# Side-chain edits in a minibinder against allophycocyanin alpha-B

The target was the bacterial allophycocyanin alpha-B chain: MSLITELILNADSEARYPAPKEIRIFQDFLKTGERRIRIAKTLAENEQRIVQNGSARFWERCPNTPSNSGNERKTASCQRDQGWYVRLIAYSILAGSERPLEEIGTFGIKEMYNNLEIPIRNIAECMRCLKEEAMSLMSEEDGAEVAPYFDLIINSLS

The starting design was a 63-residue minibinder: MSEEIKKIKKVLKELRLTKEAMKEMHEKVDLDEEDEKMYKSLDKHYSLAIEFYEEMLEELENS

Predicted structure:
């Protein structure tokens, strides 16, 4: 539960209006949102570009992977999953929390490993390629904030 | 499957509560023009995030 949510619920529970400290927390939450929104918007608006260019990098490094087999259904399925991860990261950054990645991010990886028999090292390399493309679309400072979210997923594959 | 659905519902609940908390604070606090613009932007993007997780949940519940 976020700090702003807890403060509002506590004030309502006590049947009172927000205290000056609580108002400052709200205003700070608004001001710290600019970077999070900018990064999340960049990722969401460029999802297709990140997936397409990331796939091209991935196929150069792992040419025999199922998404590069000539099977259009496998390609589409893998690229949909890649887009899913880009959005999951975007909205985790918006919320300022890695918890959605820790809780949800492994679902698609488990499916790919178990159902499509994609080697774990290929999944990790695919995520590295997506990371590279995503970071190329933003400043070095914004990229430094994005990198840990991608690395959370990549490192879970070690 | 039930555990994945439970976790997505928990994330959705937190996002919805945060969005409602921002709205309630917005109704009580006079914001300057810059903060007002940021509130509107955060509200919009939280709605987009909620839609994403709702779509994910629907896919899992229908699979």
């Amino acid at each position: 539960m976020s700090l702003i949510t807890e403060l509002i619920l506590n004030a309502d529970s006590e049947a009172r209006y927000p205290a000056p400290k609580e108002i400052r927390i709200f205003q700070d939450f608004l001001k710290t949102g600019e970077r999070r929104i900018r990064i999340a918007k960049t990722l969401a608006e460029n999802e297709q570009r990140i997936v397409q260019n990331g796939s091209a990098r991935f196929w150069e490094r792992c040419p025999n992977t199922p998404s590069n087999s000539g099977n259009e259904r496998k390609t589409a399925s893998c690229q949909r999953d890649q887009g899913w991860y880009v959005r999951l990261i975007a909205y985790s950054i918006l919320a300022g929390s890695e918890r959605p990645l820790e809780e949800i991010g492994t679902f698609g990886i488990k499916e790919m490993y178990n159902n499509l028999e994609i080697p774990i090292r290929n999944i990790a390399e695919c995520m590295r390629c997506l990371k590279e493309e995503a970071m190329s679309l933003m400043s070095e400072e914004d990229g430094a904030e994005v990198a840990p979210y991608f690395d959370l997923i990549i490192n879970s594959l070690s | 499957m039930s555990e994945e659905i439970k976790k997505i519902k928990k994330v959705l609940k937190e996002l919805r509560l945060t969005k409602e908390a921002m709205k309630e604070m917005h109704e009580k606090v006079d914001l300057d023009e810059e903060d007002e613009k940021m509130y509107k932007s955060l509200d919009k993007h939280y709605s987009l995030a909620i839609e994403f997780y709702e779509e994910m949940l629907e896919e899992l519940e229908n699979s």

The site was largely helical, with a nonpolar surface bordered by charged residues. The binder's first helix ran from target F107 and I104 past T5 and I8 to P18 and F26. Its second helix crossed target L30, I37, L94, Y91, L88 and W84.

All structures and outcomes here came from computational prediction, and none from experiment. Each mutant was built on the baseline, the best design up to that point, and compared with it. Residues belong to the binder unless marked as the target's.

## L17→F/M22→R

Next to the baseline, the L17→F/M22→R mutant was predicted to bind far more weakly. L17 had rested against target T5, and M22 against target F26 and F29. The mutant could not be placed reliably. A charged arginine would plausibly suit that aromatic patch poorly, but the two edits were not separated.

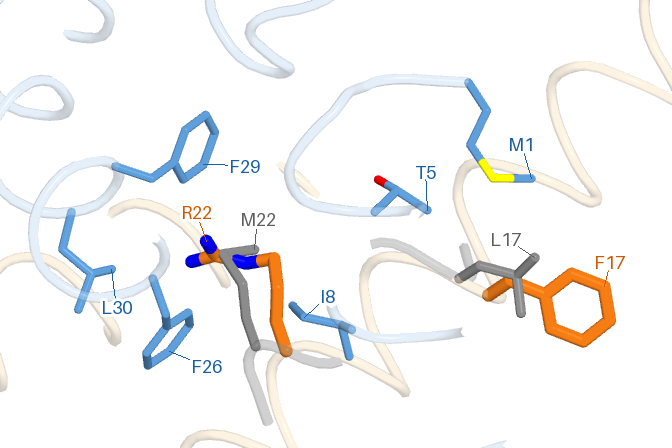
L17→F and M22→R near target T5, F26 and F29, with old side chains gray, new ones orange and target residues blue. These views use one predicted model apiece and draw its polar contacts as dashes; some don't hold up in repeat predictions, and the text doesn't count them.

## S41→I/Y53→F

Predicted affinity fell sharply following S41→I/Y53→F. S41 had only grazed target I37, whereas Y53 had lain against target L88 and I104. The edits added branched bulk at one position and removed a hydroxyl at the other. With no dependable model of the complex, the cause remained open.

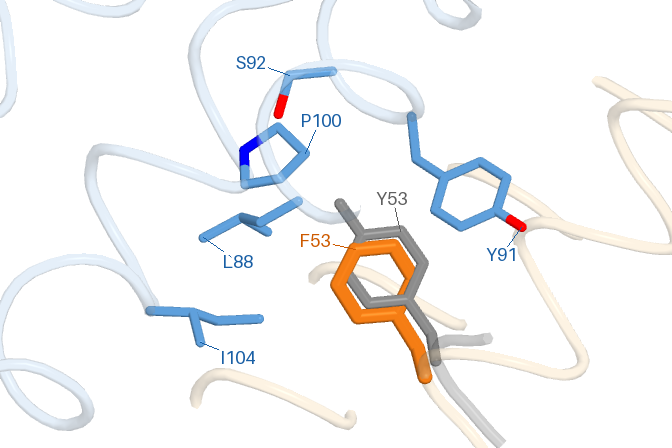
Y53→F among target L88, Y91 and I104.

## Y53→R

Y53→R alone produced a large predicted loss of affinity, and again the binding geometry was uncertain. A flexible, charged side chain was probably a poor substitute for the tyrosine ring against nonpolar target L88 and I104.

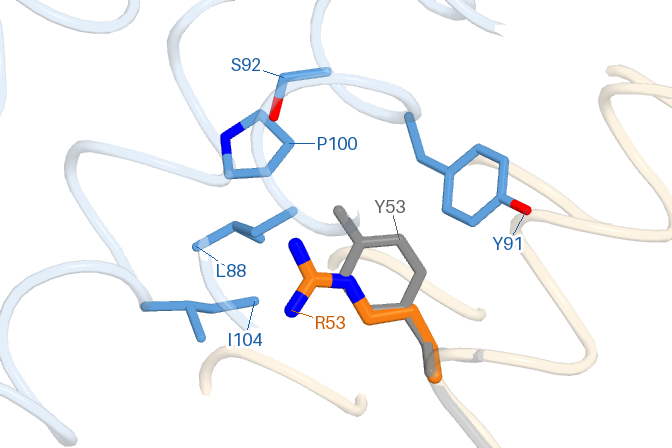
Y53→R near target L88, Y91 and I104, with the mutant laid onto the earlier design's pose.

## M25→W

Between M25→W and the baseline, the computed advantage lay heavily with the baseline. Tryptophan kept methionine's contacts with target I8, P18 and F26 and added target L7 and E22. Elsewhere K10 gained a salt bridge to target E103, but E14 lost its bridge to target R99, and E4 and K28 left target F107 and P18. The rigid indole may have displaced the helix where a pliable methionine had fitted.

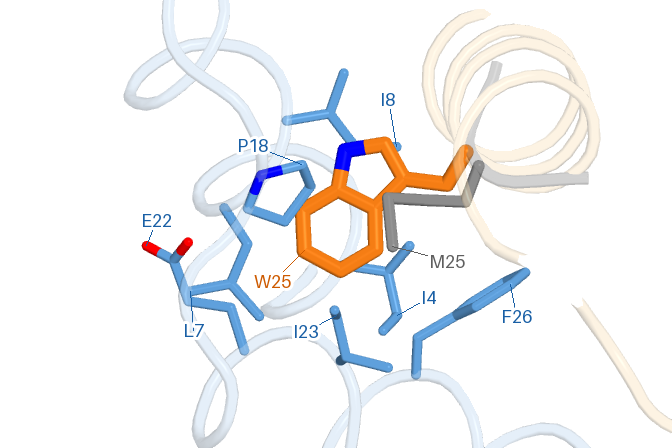
M25→W among target L7, I8, P18, E22 and F26.

## E14→R/F52→L

The E14→R/F52→L mutant was expected to bind much less well than the baseline. The charge reversal switched the salt bridge at position 14 from target R99 to target E103. F52 had touched target W84, R87, L88 and Y91, but the smaller leucine only brushed target R87. The first helix also lost contacts with target E103, I104 and F107. Either edit could have contributed.

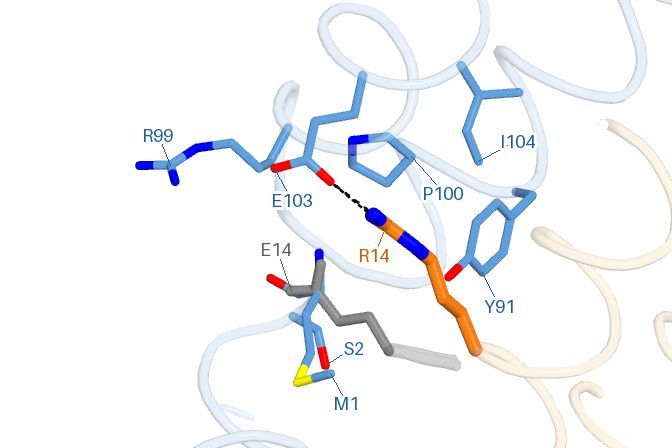
E14→R near target R99 and E103.

## K7→P/F52→L

Modelled affinity decreased steeply after K7→P/F52→L. Position 7 moved from target E103 to target W84, and I8 and V11 lost target I104 and P100, consistent with proline disturbing the helix. L52 scarcely reached target Y91. Leucine had now twice failed to cover the phenylalanine's surface, though never as a lone edit.

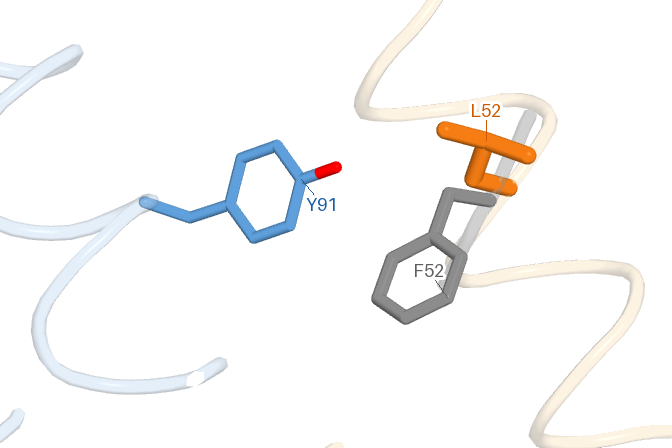
F52→L beside target Y91, with the old binder laid onto the new pose.

## L31→T/L48→R

L31→T/L48→R led to a predicted loss of affinity. In the loop between the helices, L31 had covered target F26 and L30, while the shorter threonine hardly met target F26. M22 lost that ring too. Position 48 stayed marginal to target Y91. Thinner coverage of target F26 was one possible cause, although the arginine could not be excluded.

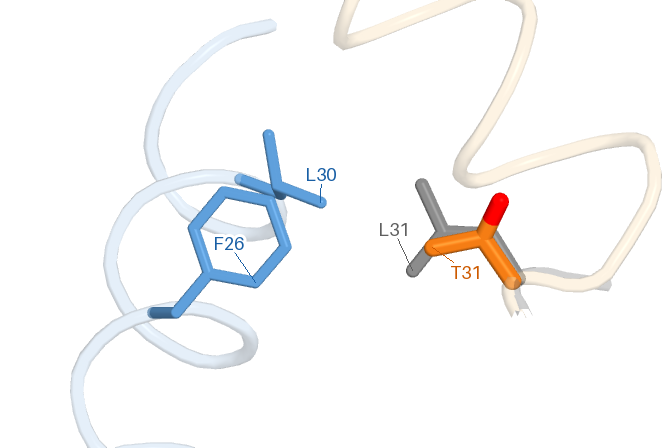
L31→T beside target F26 and L30.

## L42→M/Y53→I

In the predicted comparison with L42→M/Y53→I, the baseline won by a wide margin. Methionine retained leucine's contacts with target F29 and I37 but lost target L30. Isoleucine, lacking the reach of tyrosine, lost target I104 and only skimmed target L88. The salt bridge from K28 to target D12 also disappeared. Both edits preserved nonpolar character, so shape seemed to matter as well.

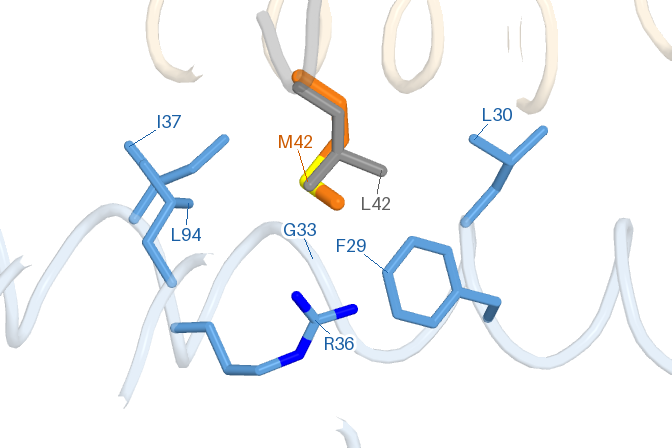
L42→M among target F29, L30 and I37.

## T18→E/E33→K

The T18→E/E33→K mutant was predicted to bind better and became the baseline. T18 had hydrogen-bonded to target S2 and T5 and touched target F29, whereas E18 lay against target I4. Position 33 had no persistent contact before or after. K7 moved onto target W84 and I104, and K10 reached target I104, while E4 and I8 lost their partners. These contacts did not readily explain the gain or assign it to one edit.

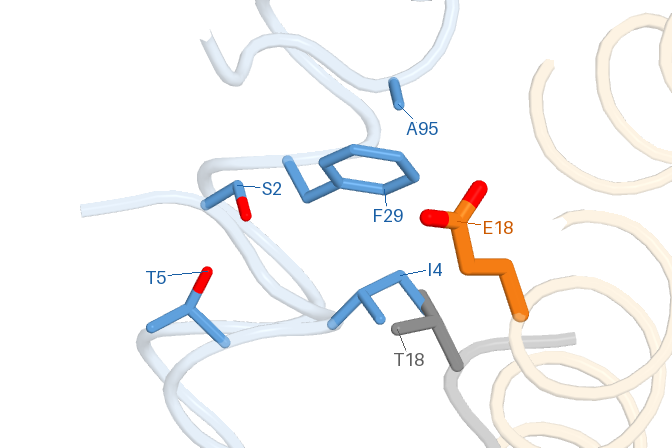
T18→E near target S2, I4, T5 and F29.

## L31→P/Y53→F

Relative to the new baseline, computed affinity dropped greatly with L31→P/Y53→F. Proline gave up leucine's contacts with target F26 and L30 and may have constrained the loop. F53 kept target Y91, the tyrosine's partner in this baseline, and added target L88. The visible damage thus lay mainly at the loop, but a cost of removing the hydroxyl remained possible.

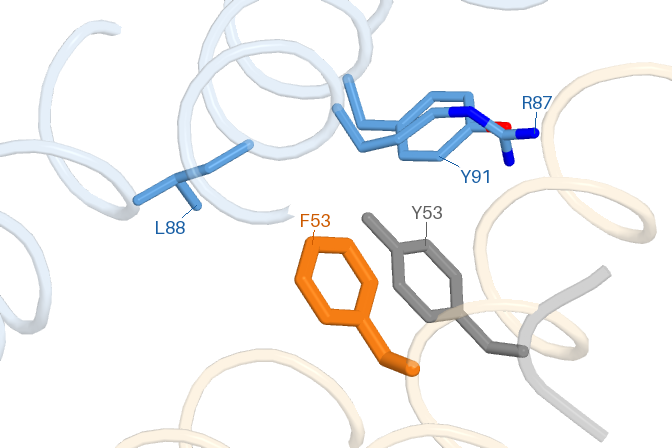
Y53→F near target R87, L88 and Y91.

## D35→G/Y53→F

D35→G/Y53→F gave a large loss in predicted affinity. Glycine, which tends to destabilize helices, kept little of the aspartate's contact with target L30. F53 still met target Y91. All three mutants carrying F53 had fared badly, casting suspicion on it, but each carried a second edit.

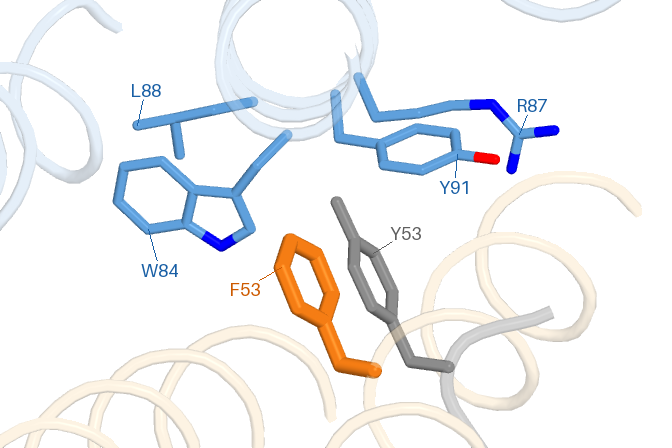
Y53→F near target W84, L88 and Y91.

## E18→N

Set against E18→N, the baseline held the predicted advantage. Asparagine left target I4 and formed hydrogen bonds to target S2 and T5, as the original threonine had. Restoring those bonds was not enough, suggesting that glutamate's length or charge mattered more near the target's amino terminus.

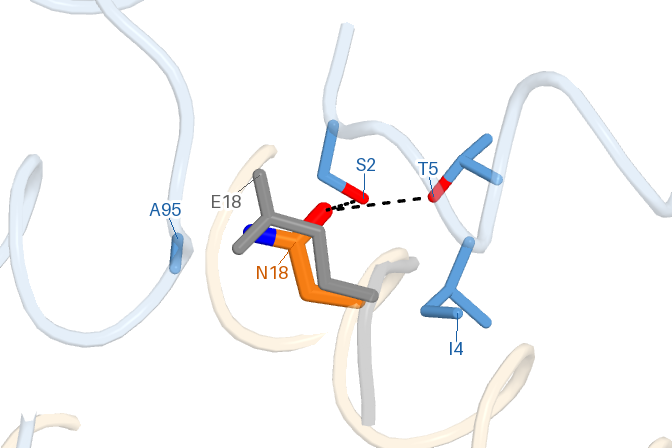
E18→N near target S2, I4 and T5.

## E4→L

The E4→L mutant was modelled as binding better than the baseline and replaced it. Neither side chain held a lasting contact with the target in this comparison. E14 regained its salt bridge to target R99, while Y53 lost target Y91. The benefit may have been indirect, arising from leucine's helix preference or the removal of a negative charge.

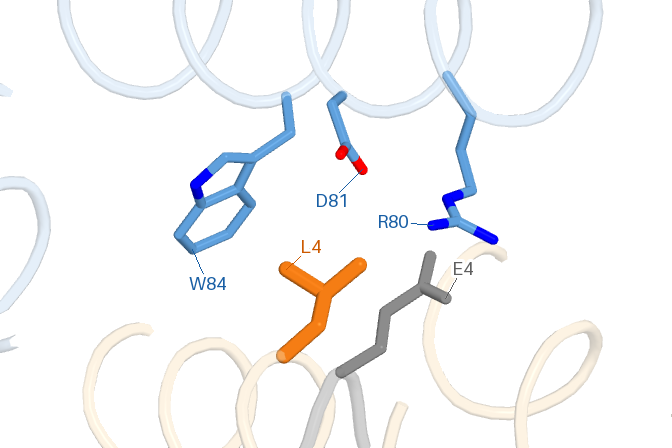
E4→L with target R80, D81 and W84.

## E24→I/D35→E

Expected affinity increased following E24→I/D35→E, and both edits were carried forward. E24 had made no stable contact in the baseline, whereas isoleucine lay against target I8 and D12, putting a nonpolar group in place of an acid near the target's aspartate. E35, one methylene longer than D35, kept target L30 and reached a hydrogen bond with target Q27. E18 also moved from target I4 to target M1 and the backbone of target S2. Either edit, or both, could have helped.

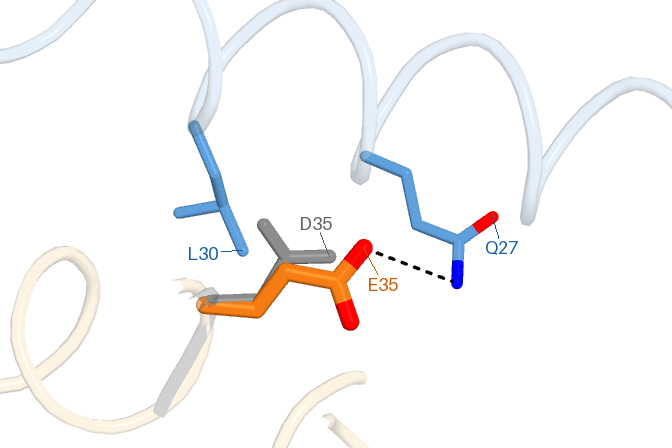
D35→E beside target Q27 and L30.

## E14→Q/E20→K

E14→Q/E20→K resulted in approximate parity of predicted affinity, and the baseline was retained. Neutral glutamine lost the salt bridge to target R99 and only brushed target S2 and T5. K20 touched target L9 as E20 had. The bridge appeared dispensable here, perhaps offset by a new one between K10 and target E103.

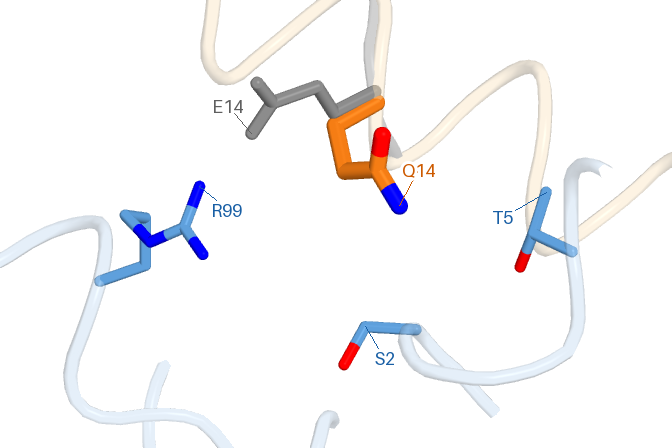
E14→Q with target S2, T5 and R99.

## A21→T/L42→W

Against A21→T/L42→W, the computed comparison strongly favored the baseline. Threonine kept alanine's neighbors, target T5, I8 and L9. Tryptophan extended beyond target F29, L30 and I37 to target G33, R36 and L94, but K7 lost its salt bridge to target E103 and E18 left target M1. Added bulk at either position may have shifted the helices, and branched threonine is also less suited to a helix than alanine.

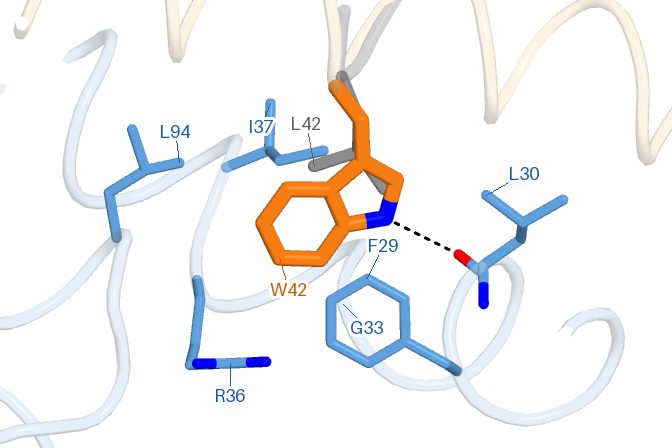
L42→W among target F29, L30, G33, R36, I37 and L94.

## K28→R/L31→Q

The K28→R/L31→Q mutant was predicted to bind about as well as the baseline, which stayed in place. Arginine preserved the salt bridge to target D12 but lost lysine's backbone hydrogen bond with target Y17 and its contact with target P18. Glutamine only grazed target F26 and L30. Close nonpolar contact at position 31 therefore seemed optional here, and unlikely to account fully for the earlier threonine and proline results.

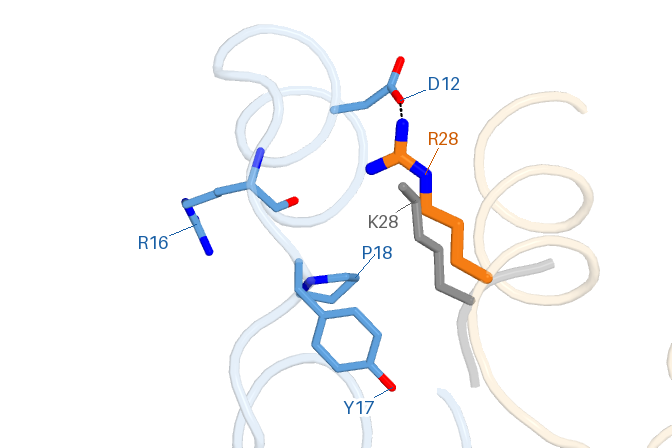
K28→R near target D12, Y17 and P18.

## E35→R/E59→D

Predicted affinity decreased with E35→R/E59→D. Arginine still touched target Q27 and L30, now hydrogen-bonding to the backbone of the former, but brought a positive charge near target K31. The shorter D59 stayed against target W84 but lost the salt bridge to target R80. Both changes looked electrostatically unfavorable, and their shares were unresolved.

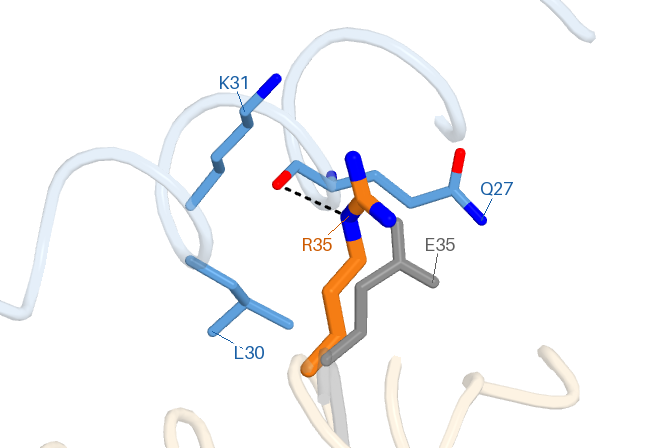
E35→R near target Q27, L30 and K31.

## M25→Y/Y46→I

M25→Y/Y46→I caused a large predicted loss of affinity. Y25 kept target I8, I23 and F26 but lost target P18. Y46 had spanned target F29, L94 and A95, whereas isoleucine just reached target L94. E18 also lost target M1 and S2. The result agreed with the poor showing of tryptophan at position 25, though shrinking position 46 could equally have explained it.

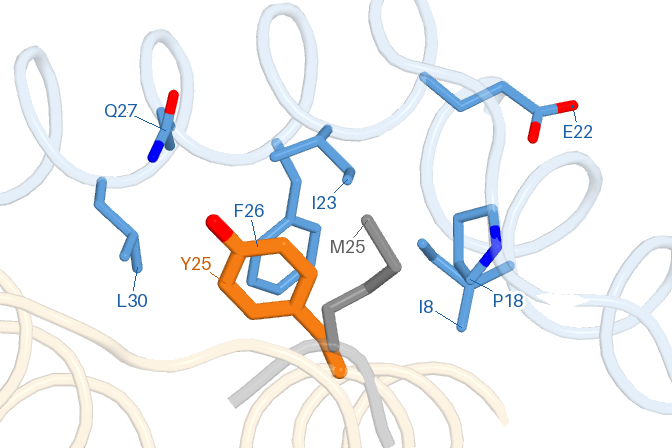
M25→Y among target I8, P18, I23 and F26.

## The final design

The best design overall carried E4→L/T18→E/E24→I/E33→K/D35→E: MSELIKKIKKVLKELRLEKEAMKIMHEKVDLDKEEEKMYKSLDKHYSLAIEFYEEMLEELENS

It was predicted to bind far better than the starting design, with a confidently modelled interface in which L4 lay against target F107.

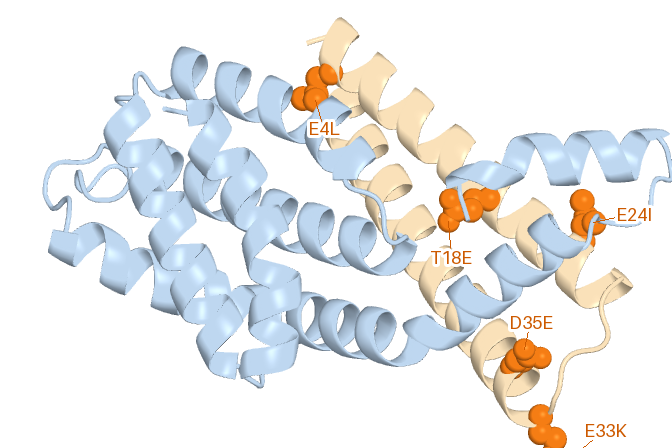
The final complex, with the target pale blue, the binder pale orange and side chains differing from the start as orange spheres.

## What the target wants from a binder

The predictions favored a closely fitted nonpolar core. On the first helix, this meant small A21 against target T5, I8 and L9, and flexible M22 and M25 around target F26, with L4, I8 and V11 covering target F107, I104 and P100. On the second, it meant L42 against target F29, L30 and I37, followed by three aromatic residues: Y46 at target L94 and A95, F52 at target W84, R87 and Y91, and Y53 at target L88 and I104. Single edits supported M25 and Y53, while evidence for the other core positions came mostly from paired edits or contacts alone.

At the rim, the predictions favored glutamate over asparagine at position 18, and I24 together with E35. The preferred design also paired K7 with target E103, a positive residue at 28 with target D12, and E59 with target R80. Positions 14, 20 and 31 tolerated some polar replacements.

The predictions argued against a bulky ring at position 25 and arginine at 53. Less directly, they disfavored charge at 22, added bulk at 21 or 42, smaller replacements for the aromatic residues, a positive charge near target K31, and proline or glycine within the interface. Extra contacts or hydrogen bonds at one position did not by themselves improve predicted binding.